# Tuning a minibinder against a bacterial LEA-2 domain protein

The target was a late embryogenesis abundant protein of the LEA-2 subgroup from a Gemmatimonadaceae bacterium, possibly just one domain of it.

Target sequence: MLSILPLAGGCMWRRPAADLPAPVAMTYTVPVTVESRFREDLTLYILHDGMASRLQRIGSSSTTKFVVPAHLIGSMGELALQVEGVGARSGMSGRFSTGRLRVLPGQGVVWTLETRLERSFAQVVPVESMVADTTRR

Starting binder, 88 residues: QRVLRESEREPATDQDLRNIQAFLEGRGPSLEQLRERFERVRLDDLRLFAELIRHVIRQGAYPERAAELLRMLEEMVREREREARAAQ

This is the structural model for those sequences.
Amino acid sequence: MLSILPLAGGCMWRRPAADLPAPVAMTYTVPVTVESRFREDLTLYILHDGMASRLQRIGSSSTTKFVVPAHLIGSMGELALQVEGVGARSGMSGRFSTGRLRVLPGQGVVWTLETRLERSFAQVVPVESMVADTTRR
Amino acid sequence: QRVLRESEREPATDQDLRNIQAFLEGRGPSLEQLRERFERVRLDDLRLFAELIRHVIRQGAYPERAAELLRMLEEMVREREREARAAQ
């Protein structure tokens, strides 16, 4: 059965059909920096679609950098970050969240956790502002 | 010709993104059909669409169709911003 026989162009271009789900070109990742001044270690989660996915540990008095993969970012650019205490001896009660942030391509998040968590704040910033810092001494 | 108030406009949906993808790939709704739908979409989401298309352009994907769509989105955003200023 022959529909069309191009010269069988060597390796069949394995281009996915035009019915690909979401376009790869319209997806992006979000760099995040968590600057913790909190006195205890925390577990960091991302909230997406009503679910919490564990990302990593945040050390006390630390700066942690990571990248949120595209599938954890809502289709309309929304995400929320959350921390909670580590272990049964944590002095932190419950969970603390940025609330919902909208982050566009080329932006990232800087989340500053203060010693008193209610004074904490998150900022959506251009990614360029997040990387220049490491060259200063 | 009827101008919607921003309070009458709707949030974008995943179907809007799928329609944008289809347009970029040369299929699905026409640019005019997208314009007609986007007239009902709230301003913040049109800004999101414009930024997504700028991202597509920076990656070099779908250069002709992305440019067409971006021009339309930018014009629609500017029009909405003029309406917002006039309503103040």

The site was largely nonpolar loop surface, including the target's Pro23 to Tyr28, Ser75, Met76, Leu104 and Pro105, with its Arg102 on a neighbouring strand. The binder faced it mainly with helices 1 and 3. All structures and binding effects here were inferred by computation, not observed.

Each round mutated the incumbent, meaning the best binder so far, and was compared with it.

## Round 1: Arg27 to Ala, His55 to Met

Arg27, in a loop, had no steady target contact. His55, on helix 3, hydrogen-bonded to the backbone of target Thr27 and lay against its Tyr28 and Pro105. When both mutations were applied, predicted binding weakened sharply.

No reliable pose emerged. Methionine lacks histidine's ring and its hydrogen-bonding nitrogens, a plausible cause, though this pair could not separate the two changes.

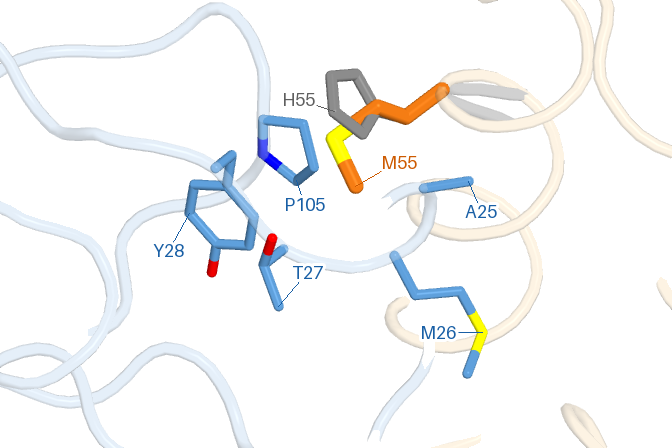
His55 to Met overlaid on the earlier pose near target Thr27, Tyr28 and Pro105, with the old side chain gray, the new one orange and target residues blue. Dashes in these pictures mark polar contacts in a single prediction; the text follows the consensus of the predictions, so the two can differ.

## Round 2: Arg58 to Gly

Arg58, on helix 3, only grazed target Pro105. Following the mutation, the target was predicted to be bound worse than by the incumbent.

Gly58 made no steady contact, and binder Leu52 lost its packing against target Tyr28. Glycine favors helices poorly, so it may have loosened this stretch.

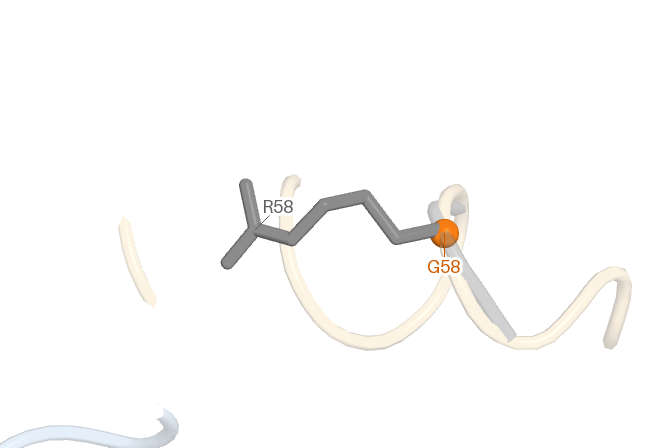
Arg58 to Gly, old binder overlaid on the new pose, with no target residue near enough to draw.

## Round 3: Arg27 to Leu, Arg42 to Glu

Arg27 had no lasting contact, while Arg42, also in a loop, sat near the like charge of target Arg102. The variant complex was predicted to be far weaker than the incumbent's.

The binder could not be placed with confidence. Turning a repulsion into a possible salt bridge looked sensible on paper, and the contacts did not explain the loss.

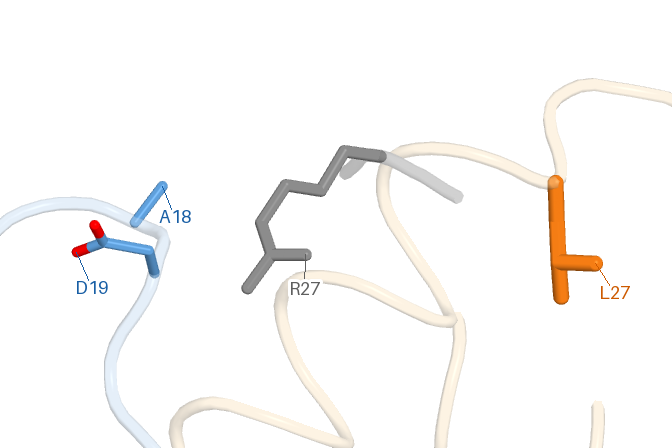
Arg27 to Leu overlaid on the earlier pose, near target Ala18 and Asp19.

## Round 4: His55 to Lys

This time His55, with its bond to the target's Thr27 backbone and its packing on Tyr28 and Pro105, changed alone. The model indicated severely impaired binding.

There was no dependable pose. Lysine can donate hydrogen bonds, but like methionine it is a flexible chain. The site probably needed a compact ring that could pack and bond at once.

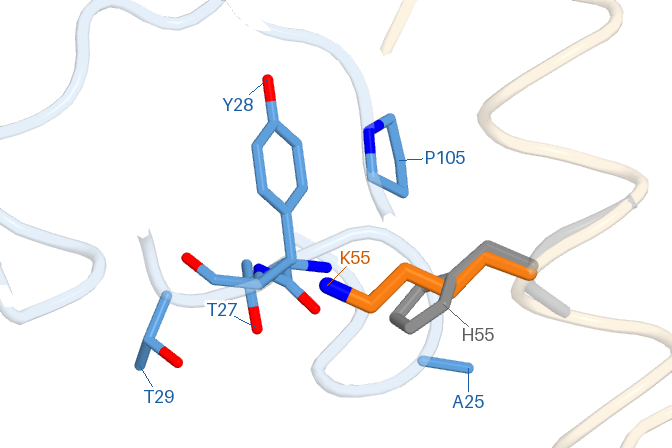
His55 to Lys overlaid on the earlier pose, near target Thr27, Tyr28 and Pro105.

## Round 5: Arg58 to Phe

Arg58, at the edge of target Pro105, became an aromatic residue. With Phe58, the binder was predicted to hold the target much less firmly.

No convincing complex formed. Since both glycine and phenylalanine did worse, arginine may have suited this position as a polar, helix-friendly residue. Its faint contact alone explained little.

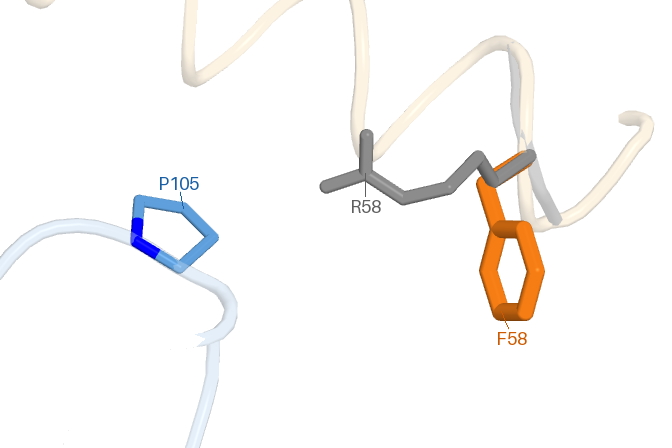
Arg58 to Phe overlaid on the earlier pose, beside target Pro105.

## Round 6: Ala12 to Glu

Ala12, in the loop before helix 1, rested on target Met76. When glutamate went in, modelled binding fell steeply.

The pose became uncertain. A larger, charged side chain was probably a poor neighbour for the nonpolar methionine.

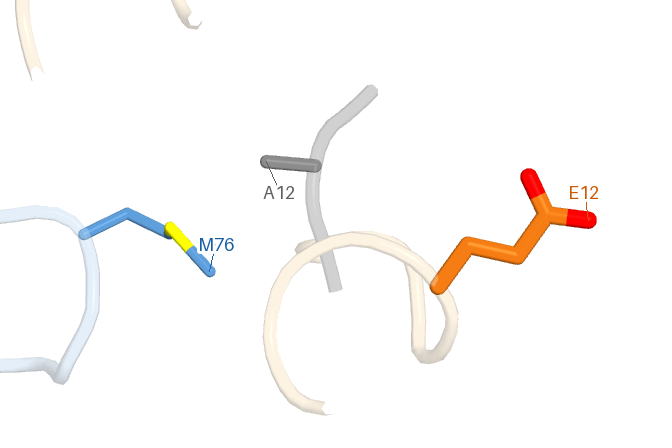
Ala12 to Glu overlaid on the earlier pose, beside target Met76.

## Round 7: Glu51 to Ala

Glu51, on helix 3, lay against target Leu104 and Pro105. Following the mutation, the target was predicted to be bound better, and this variant became the incumbent.

Ala51 kept only the Leu104 contact. The gain probably came from taking a carboxylate off a greasy patch, where it would shed water with no charged partner in return. Alanine also suits helices well.

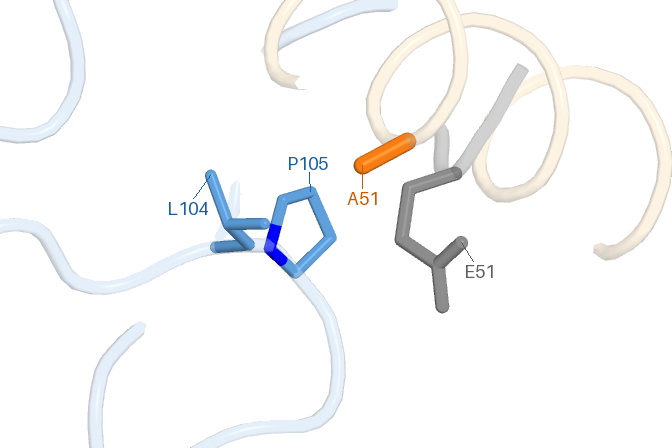
Glu51 to Ala, with target Leu104 and Pro105.

## Round 8: Asp14 to Tyr, Gln21 to Met

Both sat on helix 1, where Asp14 hydrogen-bonded to target Ser75 and Gln21 brushed target Met26. The variant complex was computed to be much weaker than the incumbent's.

It had no trustworthy pose. Bulky tyrosine was unlikely to reproduce aspartate's short-reach bond, but either mutation could have been responsible.

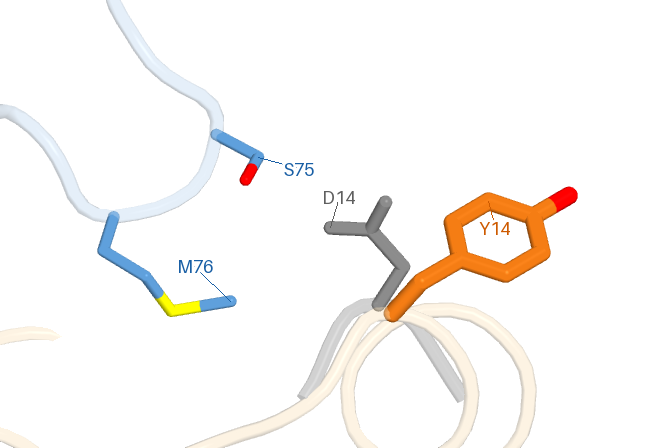
Asp14 to Tyr overlaid on the earlier pose, near target Ser75 and Met76.

## Round 9: Leu17 to Pro, Glu83 to Arg

Leu17, on helix 1, packed against target Ser75 and Met76. Glu83, on helix 4, had no steady contact. The model indicated improved binding, and both mutations were carried forward.

Pro17 kept leucine's partners and added target Pro23, while binder Phe49 gained contact with target Met76. Arg83 stayed off the interface. Proline is often tolerated near the start of a helix, and its compact ring may have allowed closer seating, although a contribution from Arg83 could not be excluded.

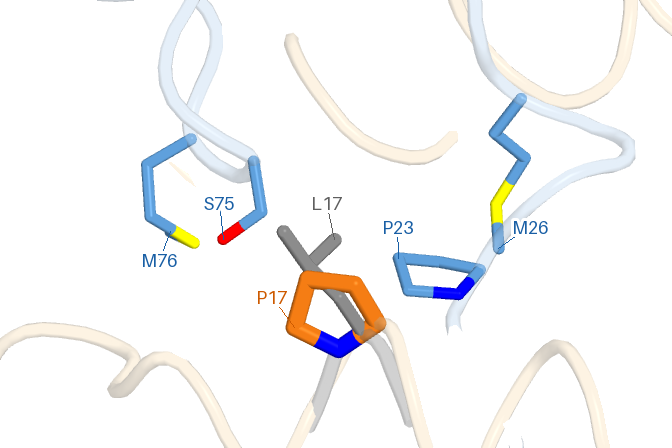
Leu17 to Pro, old binder overlaid on the new pose, with target Pro23, Met26, Ser75 and Met76.

## Round 10: Leu24 to Arg, Arg42 to Asp

Leu24, on helix 1, lightly touched target Ala25, and Arg42 still lay near target Arg102. With these mutations, the binder was expected to hold the target far less firmly.

No pose was well supported. An acid at position 42 had again appeared in a much poorer variant, again with a companion mutation. Here, charging the nonpolar position 24 could equally have done the damage.

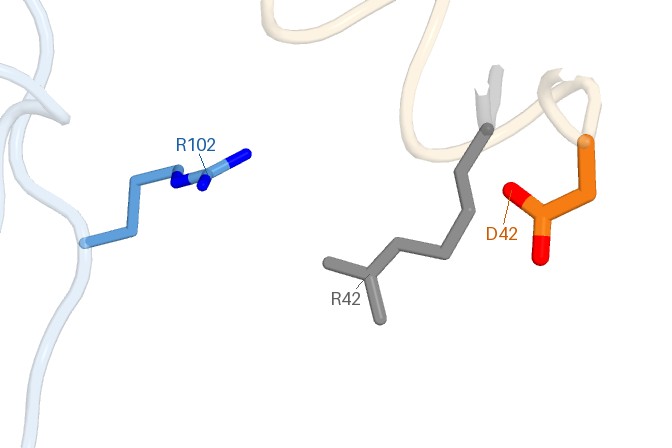
Arg42 to Asp overlaid on the earlier pose, near target Arg102.

## Round 11: Glu25 to Tyr, Asp44 to Gly

Glu25, on helix 1, skimmed target Pro21. Asp44, on helix 3, made a backbone hydrogen bond with target Arg102. When both were replaced, predicted binding weakened greatly.

The binder shifted. Tyr25 packed against target Pro21 and Gln21 against target Met26, but Gly44 had no steady contact, Leu48 left target Arg102, and Tyr62 left target Ala25. The new packing on helix 1 apparently could not make up for the losses at both ends of helix 3.

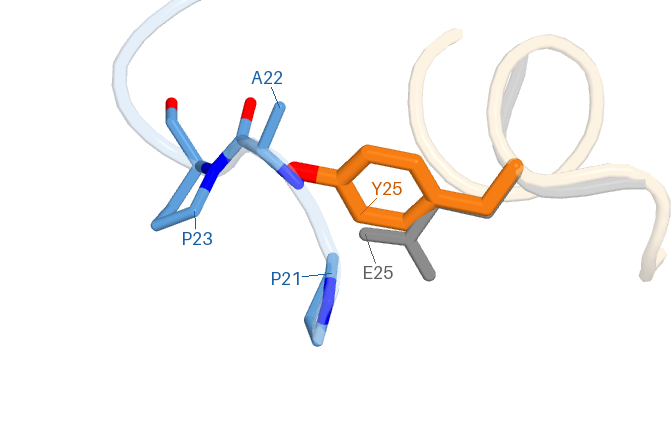
Glu25 to Tyr, old binder overlaid on the new pose, with target Pro21, Ala22 and Pro23.

## Round 12: Pro17 to Phe, Ala51 to Leu

Pro17 nestled against target Pro23, Ser75 and Met76, and Ala51 against target Leu104. Following these mutations, the target was predicted to be bound far worse than by the incumbent.

The model found no settled pose. Both changes added bulk at existing contacts, so crowding at either was plausible.

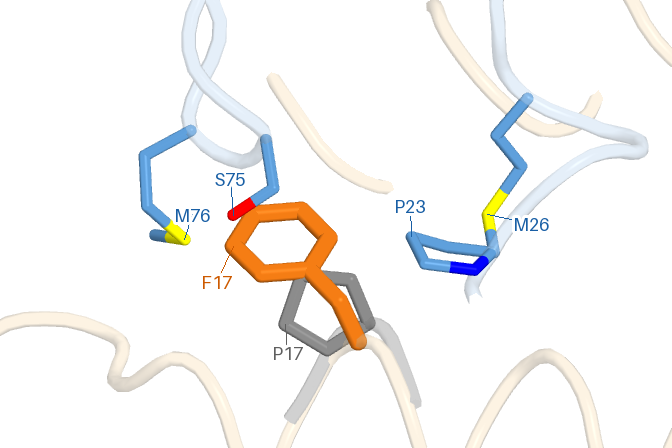
Pro17 to Phe overlaid on the earlier pose, near target Pro23, Met26, Ser75 and Met76.

## Round 13: Gln15 to Arg, Arg18 to Tyr

On helix 1, Gln15 grazed target Ala17 and Leu20. Arg18 hydrogen-bonded to the backbone of target Leu20 and packed against that residue and Pro21. The variant complex was predicted to be much less tight.

Its placement was unreliable. Tyrosine may have been unable to mimic arginine's flexible reach to the backbone, though Arg15 could also have interfered.

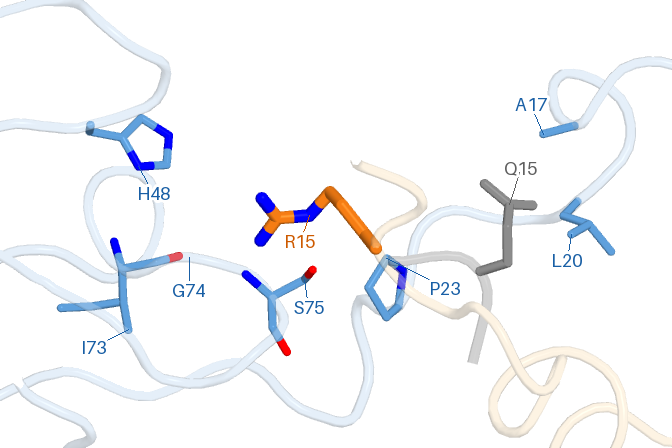
Gln15 to Arg overlaid on the earlier pose, near target Ala17, Leu20, Pro23 and Ser75.

## Round 14: Arg18 to Lys

Here Arg18, the partner of target Leu20 and Pro21, changed alone and kept its charge. The model indicated impaired binding.

Lys18 held no steady contact. Charge was apparently not enough: arginine's longer reach and flat guanidinium group, with its several hydrogen-bond donors, probably mattered.

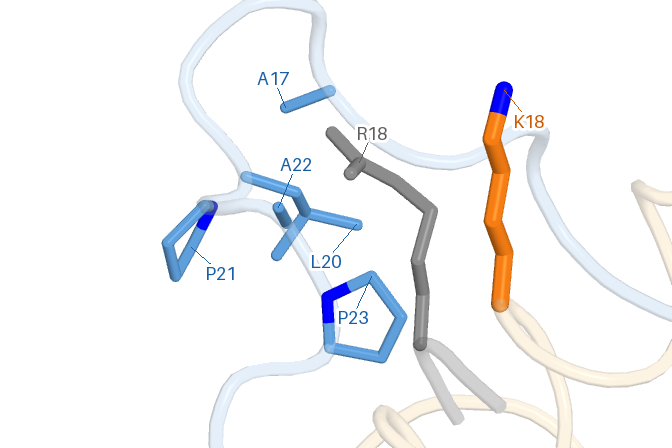
Arg18 to Lys, with target Ala17, Leu20 and Pro21.

## Round 15: Leu48 to Ile, Leu52 to Val

On helix 3, Leu48 packed against target Met76, Arg102 and Leu104, and Leu52 against target Met26, Tyr28 and Pro105. With both mutations, the binder was predicted to grip much less firmly.

No credible pose remained. Both replacements are hydrophobic, but they branch next to the backbone and suit helices less well, and valine is shorter. Shape probably mattered at one or both positions.

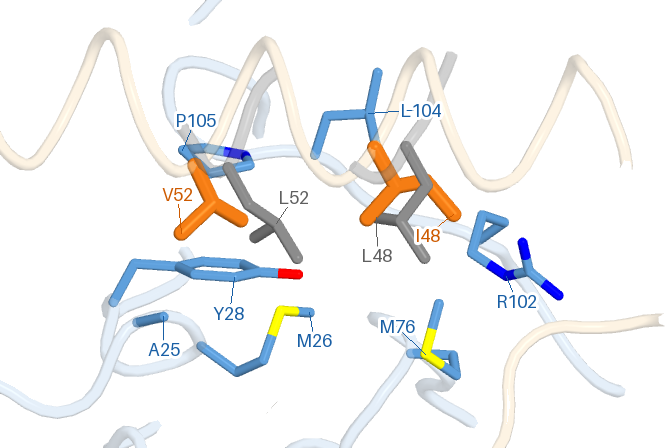
Leu48 to Ile and Leu52 to Val, with target Met26, Tyr28, Met76, Arg102, Leu104 and Pro105.

## Round 16: Pro17 to Trp, Gln59 to Leu

Pro17 touched target Pro23, Ser75 and Met76, while Gln59, on helix 3, had no steady contact by this stage. When both mutations were applied, computed binding dropped heavily.

The pose was again doubtful. Together with the Phe17 variant, this suggested too little room for an aromatic ring, although neither was tested alone.

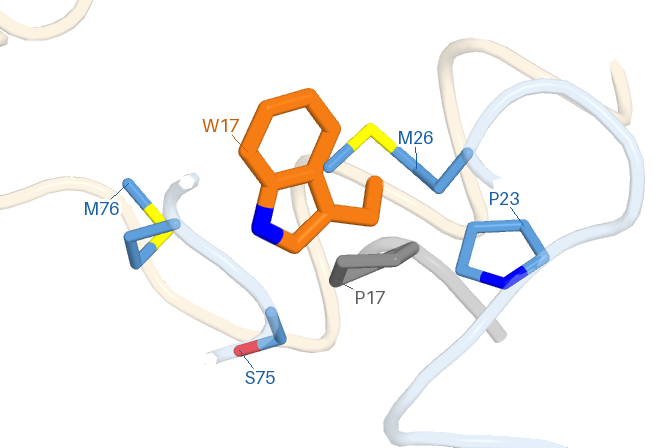
Pro17 to Trp, with target Pro23, Met26, Ser75 and Met76.

## Round 17: Ala12 to Gly, Glu25 to Asp

Ala12 rested on target Met76, and Glu25 skimmed target Pro21. Following these mutations, the target was predicted to be bound better, giving a new incumbent.

Gly12 and Asp25 touched those partners only lightly. Elsewhere, Gln15 gained a hydrogen bond to the backbone of target Arg15 and Asn19 packed against target Trp13, although Asp14 came near the like charge of target Glu78. The shorter residues may have let helix 1 settle differently, but neither could be credited individually.

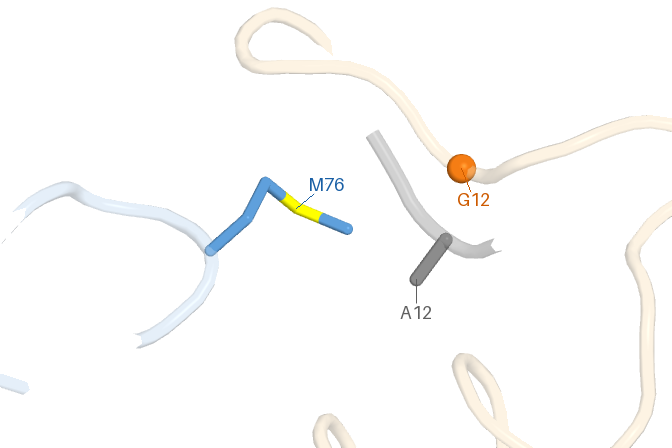
Ala12 to Gly, beside target Met76.

## Round 18: Phe49 to His, Tyr62 to Trp

Phe49, on helix 3, packed against target Met76, and Tyr62, in the following loop, against target Ala25. The variant complex was predicted to be far weaker than the incumbent's.

His49 still reached target Met76, but Trp62 only brushed target Ala25, and the binder moved. Pro17 lost target Pro23, while Gln15 and Arg18 lost their bonds to the backbones of target Arg15 and Ala17, respectively. Added polarity at 49 or bulk at 62 may have displaced helix 1.

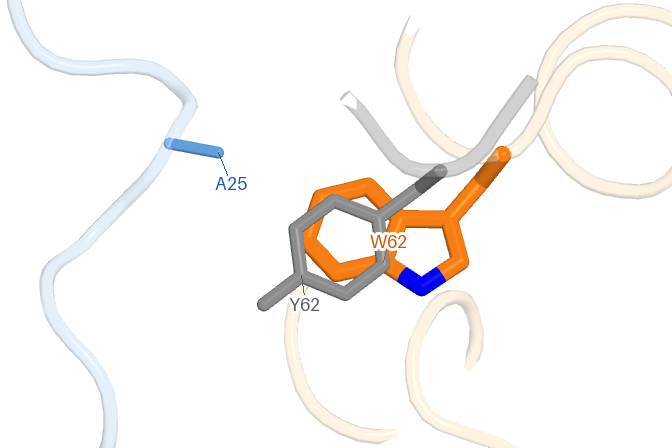
Tyr62 to Trp, beside target Ala25.

## What this target wanted

The best design came from round 17 and carried Ala12 to Gly, Leu17 to Pro, Glu25 to Asp, Glu51 to Ala and Glu83 to Arg. It was predicted to bind far better than the starting binder, with a confidently modelled interface.

Final sequence: QRVLRESEREPGTDQDPRNIQAFLDGRGPSLEQLRERFERVRLDDLRLFAALIRHVIRQGAYPERAAELLRMLEEMVRERERRARAAQ

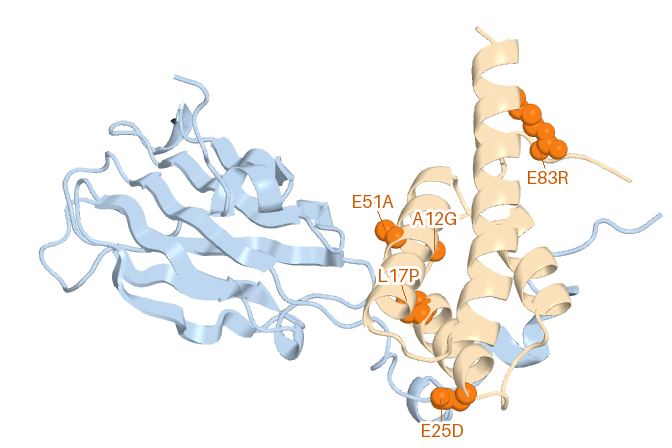
The final complex, with the target pale blue, the binder pale orange and side chains that differ from the start as orange spheres.

On helix 3, the predictions favored leucines at 48 and 52, Phe49 and Val56 over the target's nonpolar surface, and a small, uncharged residue at 51 beside target Leu104. His55 supplied both ring packing and a bond to the target's Thr27 backbone. Asp45 kept a salt bridge with target Arg102, though it was never varied.

Around helix 1, they favored small residues at 12 and 17 beside target Met76, and arginine at 18 to reach the target backbone. The final model also had Asp14, Gln15 and Gln21 as hydrogen-bonding partners, and Asn19 against target Trp13.

The clearest things to avoid, on these predictions, were glutamate at 12 or 51, lysine at 18 or 55, and glycine or phenylalanine at 58. Aromatics at 17, acids at 42 and branching next to the backbone at 48 and 52 were also disfavored, but on evidence from paired mutations only.